Designing a minibinder against ribonuclease VapC

A tryptophan in a short helix near the C-terminus marked the binding site on ribonuclease VapC from an unclassified Curtobacterium. Around it lay prolines, acidic residues, a histidine pair and another tryptophan. All structures and outcomes here were computed, so every effect on binding is a prediction rather than a measurement.

Target sequence: MITLDANVMIARFDHHDASHERAVDVLDHHEWEEYLTSAVTLAEALVHPARISAVTKALRDLESLNILVVPVEDDDPVGIAALCARHQLQTPDAVVLHTAITTSDALVTFDTRLARAARAAGFPVIERAPGEPDWGPLIAA

Starting binder: GLSAKEQIERFLKSKSKFNLRQFQKYLEAKGSRVRLVERGGEFYVDEDDFDEFMREFEKFKEVWKEWRKAKEGEWVQ

This is the structural model for those sequences.
Amino acid sequence: MITLDANVMIARFDHHDASHERAVDVLDHHEWEEYLTSAVTLAEALVHPARISAVTKALRDLESLNILVVPVEDDDPVGIAALCARHQLQTPDAVVLHTAITTSDALVTFDTRLARAARAAGFPVIERAPGEPDWGPLIAA
Amino acid sequence: GLSAKEQIERFLKSKSKFNLRQFQKYLEAKGSRVRLVERGGEFYVDEDDFDEFMREFEKFKEVWKEWRKAKEGEWVQ
């Protein structure tokens, strides 16, 4: 299971985004993983679509990835606040990091501040595709 | 139920072109008799090879998964 930050979801479906190819590559490398995001993180990804009356299209695009949306529960706020305080995160970043820590094996983000905070918390972060294997040596092993 | 041809088409369409190209490279490196052919942006495999194709695909996923874990473990460090 991997948790997706808003910038990853936005870049995946916007061919004009500077990180579009990066998002495609990362998600292709993780094609059979289960994807999660916070409801707050999804709301962030939908702000621009809402402004241009394109929410229906944006939701259809995101549905094609089968992303599980995680609600914020009554017992989440303490952990979220601790991440804000410890790593100097804004609340939305702390929410997605908390979601990743409590539900997933890694966080996927293109935000370098959030990635640094995840590593400081000892949590795996994926910022880019790891490249391609050389199949010959791998098969021989 | 679906015919063998329809099962093959459904499976191939369910996978990204990136992952099918990686699997093609895997099959070639392994010297497998199974041929995964890309033509005109679409992928094909012989119906007679489909059982072996699926067995090789499961092995490919495991090798790929272990390689990714090793690479992503380096990112945590």

The 77-residue binder faced the target's W135 and W32 with its second and third helices. Each mutant was made from, and compared with, the best design so far, the incumbent. Swapped residues below belong to the binder, and the residues they touched belong to the target.

F18N+K71E changed a second-helix phenylalanine lying against D28, H29 and E132, and a third-helix lysine resting on P130. Predicted affinity stayed about level, and the start remained the incumbent. N18 hydrogen-bonded to D28 and E71 still reached P130, so a polar contact may have offset the lost ring.

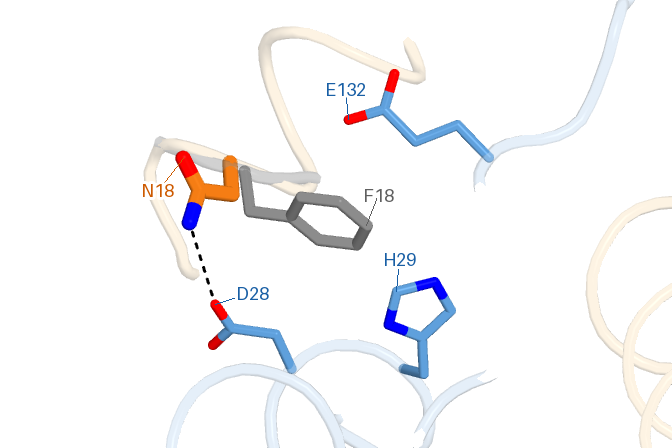
F18N near D28, H29 and E132, with the old side chain gray, the new one orange and target residues blue. Here and below, any dashes link polar atoms that lie close in one sampled model; the text goes by what most predictions agree on, which may be fewer bonds.

A29L+R68P replaced an alanine touching W135 and an arginine hydrogen-bonded to the H29 backbone. The mutant scored far below the incumbent, with no reliable binding arrangement. Proline probably disrupted the third helix, though leucine may also have crowded W135.

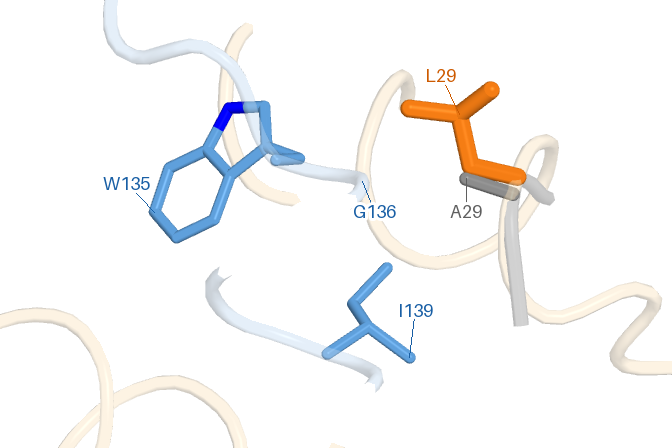
A29L beside W135, G136 and I139.

K15A+F18Y altered a loop lysine that grazed E31 and the ring against D28, H29 and E132. It was predicted to weaken binding. Y18 hydrogen-bonded to H29 but left D28, while A15 brushed E31 and W32. Removing a positive charge near acidic E31 may have contributed.

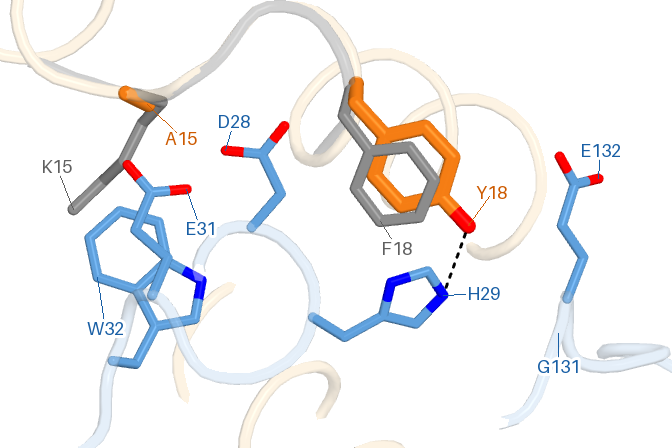
F18Y and K15A with D28, H29, E31, W32, G131 and E132.

Q22R+A29G changed the second-helix glutamine hydrogen-bonded to E132 and W135, and the alanine on W135. Predicted affinity fell steeply, and the binder's placement became uncertain. Arginine may have been too long for that niche, and glycine tends to loosen helices.

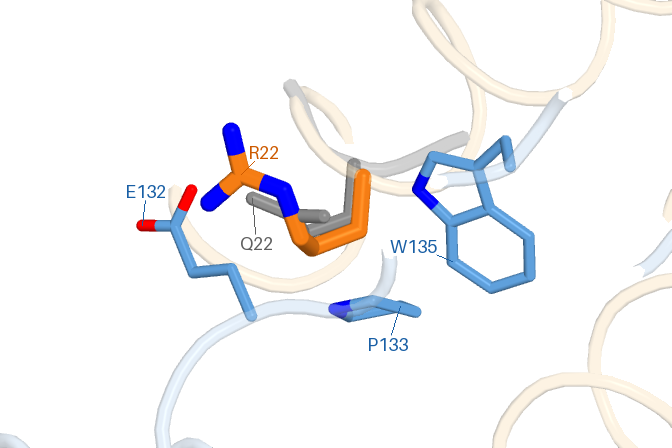
Q22R near E132, P133 and W135, overlaid on the earlier pose.

Q22H+E72Q replaced the same glutamine and a third-helix glutamate that hydrogen-bonded to H30 and touched I126. The mutant was predicted to bind more weakly. H22 kept the glutamine's hydrogen-bond partners, but Q72 lost H30 and the binder's K25 lost its salt bridge to E132, either of which could explain the decline.

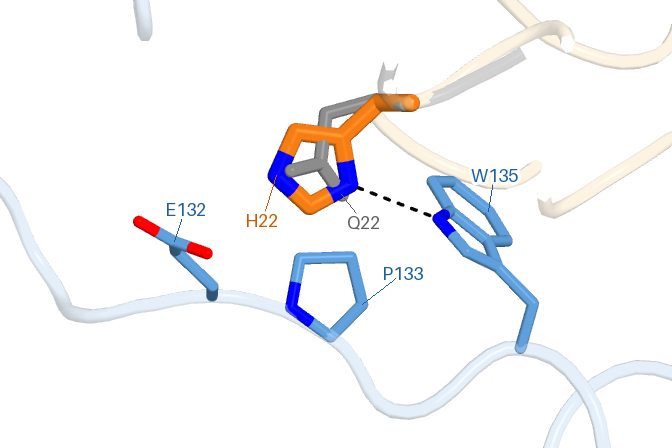
Q22H with E132, P133 and W135.

F60V+W64S shrank two third-helix aromatics, the first against W135 and the second among H29, W32, P133 and W135. This was predicted to be very harmful, and no dependable complex emerged. The small side chains probably left a hollow between the target's tryptophans.

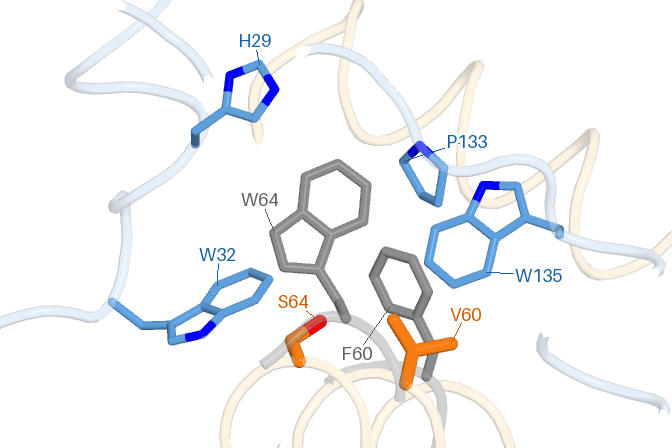
W64S and F60V near H29, W32, P133 and W135, overlaid on the earlier pose.

S14I+F57L changed a first-helix serine that skimmed E31 and a third-helix phenylalanine on W32. The mutant scored far below the incumbent and could not be placed reliably. Leucine may have covered the indole less well, though isoleucine could have disturbed the adjoining binder loop.

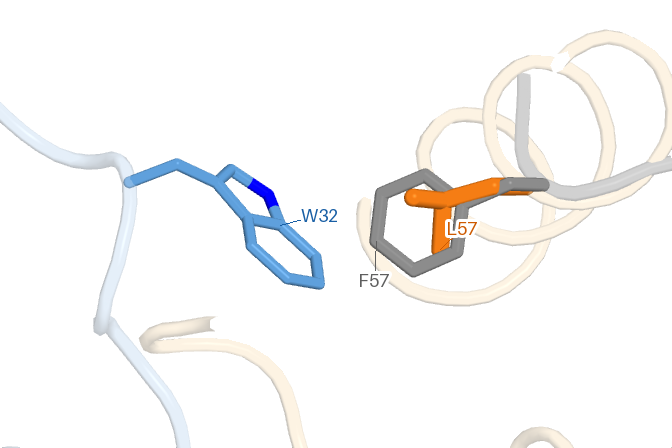
F57L beside W32, overlaid on the earlier pose.

F18T+F60K removed the rings lying against H29 and W135, respectively. Predicted affinity dropped sharply, leaving the pose in doubt. Since an earlier mutant had tolerated losing F18, the likelier cause was putting a charge into the hydrophobic packing around W135.

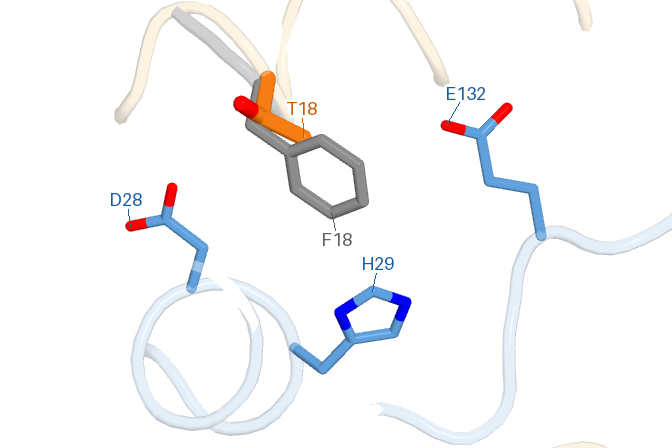
F18T near D28, H29 and E132, overlaid on the earlier pose.

R68I+E72F replaced the charged third-helix residues hydrogen-bonded to the H29 backbone and to H30. It was predicted to strengthen binding and became the incumbent. Both new side chains lay against H30, and F72 also covered I126. Hydrophobic cover apparently suited this patch better than hydrogen bonds, which must compete with water.

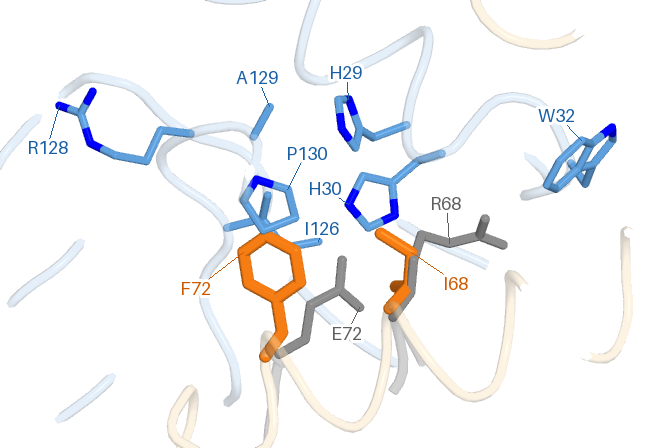
E72F and R68I with H29, H30, W32, I126, R128, A129 and P130.

K25H+K30E changed two second-helix lysines, one salt-bridged to E132 and one resting on I139. The mutant was predicted to bind far more weakly, without a trustworthy pose. Losing positive charge while adding an acid may have been costly against this acidic surface.

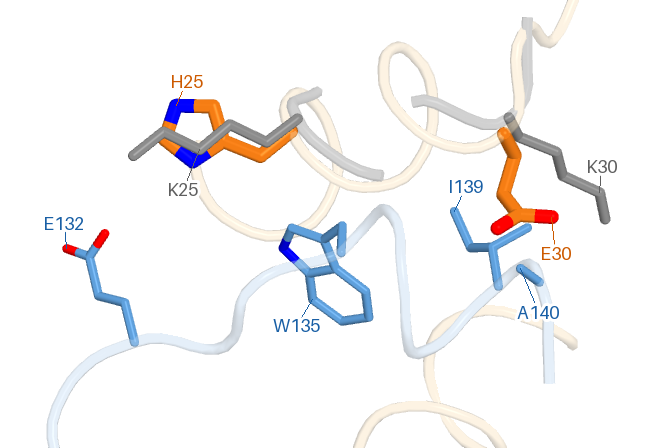
K25H and K30E near E132, W135, I139 and A140, overlaid on the earlier pose.

Y26I+K71E replaced a second-helix tyrosine spanning W135 and I139, and the lysine on P130. It scored far below the incumbent, and its docking was unresolved. K71E had been tolerated in another pairing, so suspicion fell on losing the tyrosine's broad face.

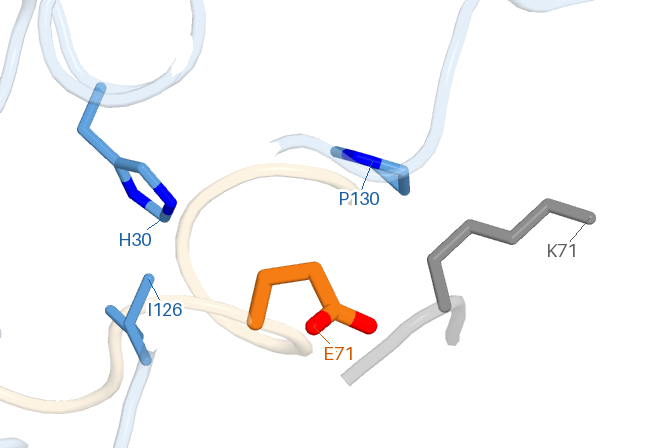
K71E near H30, I126 and P130, overlaid on the earlier pose.

K30D+F72Y altered the lysine on I139 and the phenylalanine on H30 and I126. The pair was predicted to be harmless but offered no gain, so the incumbent stayed. Y72 kept the ring's contacts, while D30 only grazed I139. An acid at binder position 30 could evidently be accommodated, hinting that K25H had mattered in the earlier pairing.

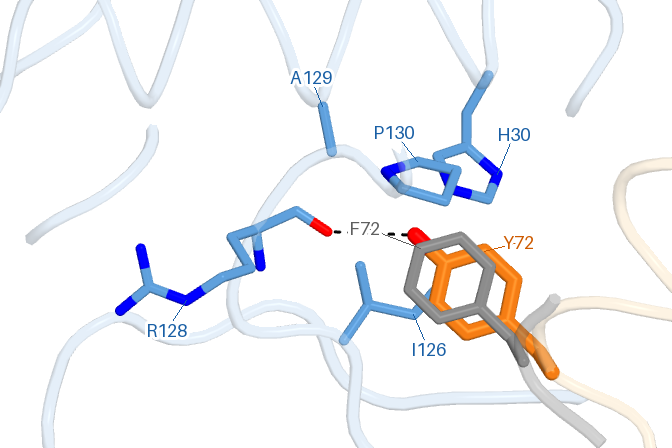
F72Y with H30, I126, R128, A129 and P130.

Y26W+K61F changed the tyrosine on W135 and I139 and a third-helix lysine lying along W32. Predicted affinity fell a long way. Both new rings kept the old partners, although the binder's S16 and W64 lost hydrogen bonds to E31 and the H29 backbone. Extra bulk may have shifted the fit, but the contacts hardly explained so large a drop.

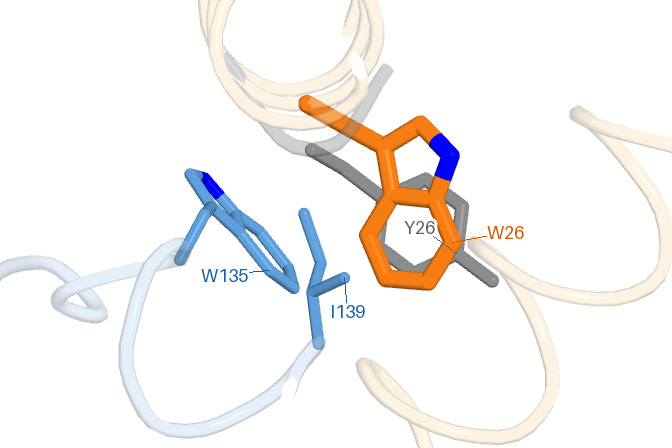
Y26W beside W135 and I139.

F18N+N19K replaced the ring on D28 and H29 and a second-helix asparagine that touched W32 and hydrogen-bonded to E31 and the D28 backbone. Predicted affinity rose, making this the incumbent. N18 made only glancing contact, whereas K19 kept the backbone bond and formed a salt bridge with E31, as did the binder's K15. Charge pairing was the likely benefit, though N19K was never tested alone.

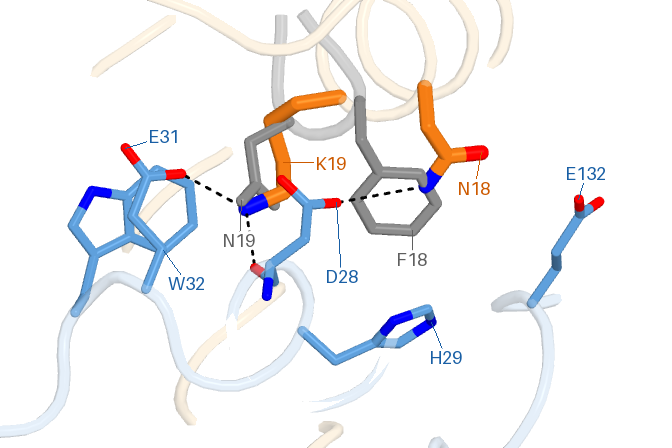
N19K and F18N with D28, H29, E31, W32 and E132.

K61I+I68A changed the lysine along W32 and the isoleucine covering H29 and H30. This was predicted to weaken binding severely, and no convincing pose remained. Alanine probably uncovered the histidines, and branched isoleucine may have fitted W32 less well than flexible lysine.

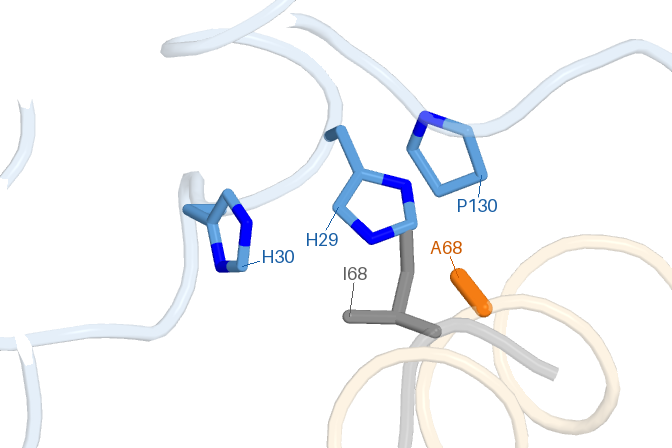
I68A near H29, H30 and P130.

V63L+W75Y altered a valine on W135 and a tryptophan on H30, both in the third helix. The mutant scored above the incumbent and replaced it. L63 reached I139 as well as W135, while Y75 hydrogen-bonded to H30 and settled against P124, V125, I126 and P130. Both seemed to fill their spaces better, so neither could be credited alone.

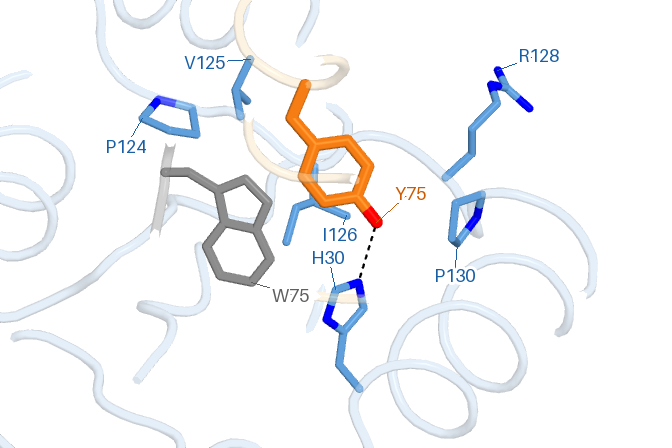
W75Y with H30, P124, V125, I126, R128 and P130, the old binder overlaid on the new pose.

K19R+Q22M replaced the lysine now salt-bridged to D28 and E31, and the glutamine bonded to E132 and W135. The mutant was predicted to bind much more weakly, with no secure placement. Methionine could not reproduce the glutamine's side-chain hydrogen bonds, and arginine may have fitted poorly despite keeping the charge.

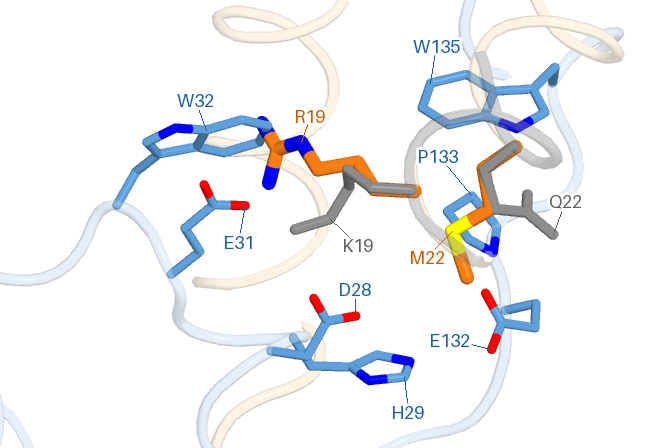
Q22M and K19R near D28, H29, E31, W32, E132, P133 and W135, overlaid on the earlier pose.

F60L+K61N changed the neighbors resting on W135 and W32. It scored far below the incumbent. L60 still touched W135, but N61 left W32 for a hydrogen bond to E31, and the binder's K19 and A29 lost contact with W32 and W135, respectively. Thinner cover of both tryptophans was the likely cause.

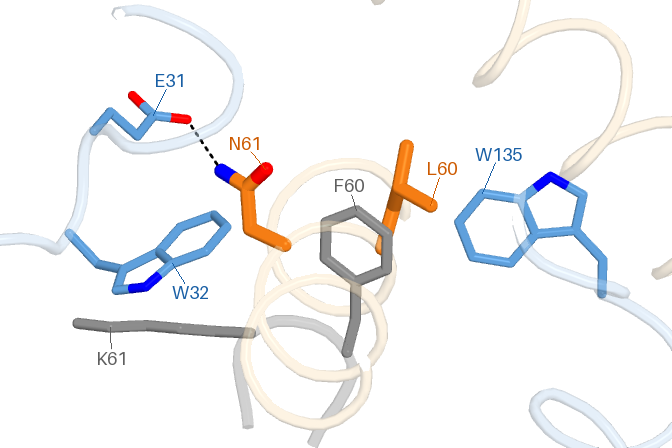
F60L and K61N with E31, W32 and W135.

The best design overall therefore carried F18N+N19K+V63L+R68I+E72F+W75Y. It was predicted to bind far more tightly than the start, with a confidently modeled interface.

Final binder: GLSAKEQIERFLKSKSKNKLRQFQKYLEAKGSRVRLVERGGEFYVDEDDFDEFMREFEKFKELWKEWIKAKFGEYVQ

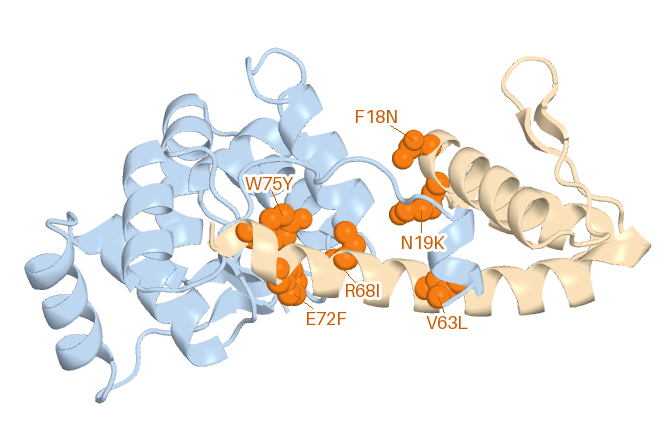
The final complex, with the target pale blue, the binder pale orange and the changed side chains as orange spheres.

The predictions favored close packing around the target's tryptophans: binder Y26, A29, F60 and L63 on W135, F57 and K61 on W32, and W64 between them. They also favored hydrophobic cover of the target's histidines and the nearby strand and loops, supplied by binder W67, I68, F72 and Y75, with F72 ending up against the target's D105 and A106. Polar groups were favored where they had partners, with binder K15 and K19 at the acidic D28 and E31 edge and Q22 bonding to E132 and W135.

Binder positions 18, 30 and 71 looked more forgiving. The predictions argued against proline or glycine in the contact helices, against shrinking the central aromatics, and against casually replacing binder Q22, K25 or K61, while larger rings were no guarantee of a gain. Because swaps always came in pairs, each single-position preference remained an inference.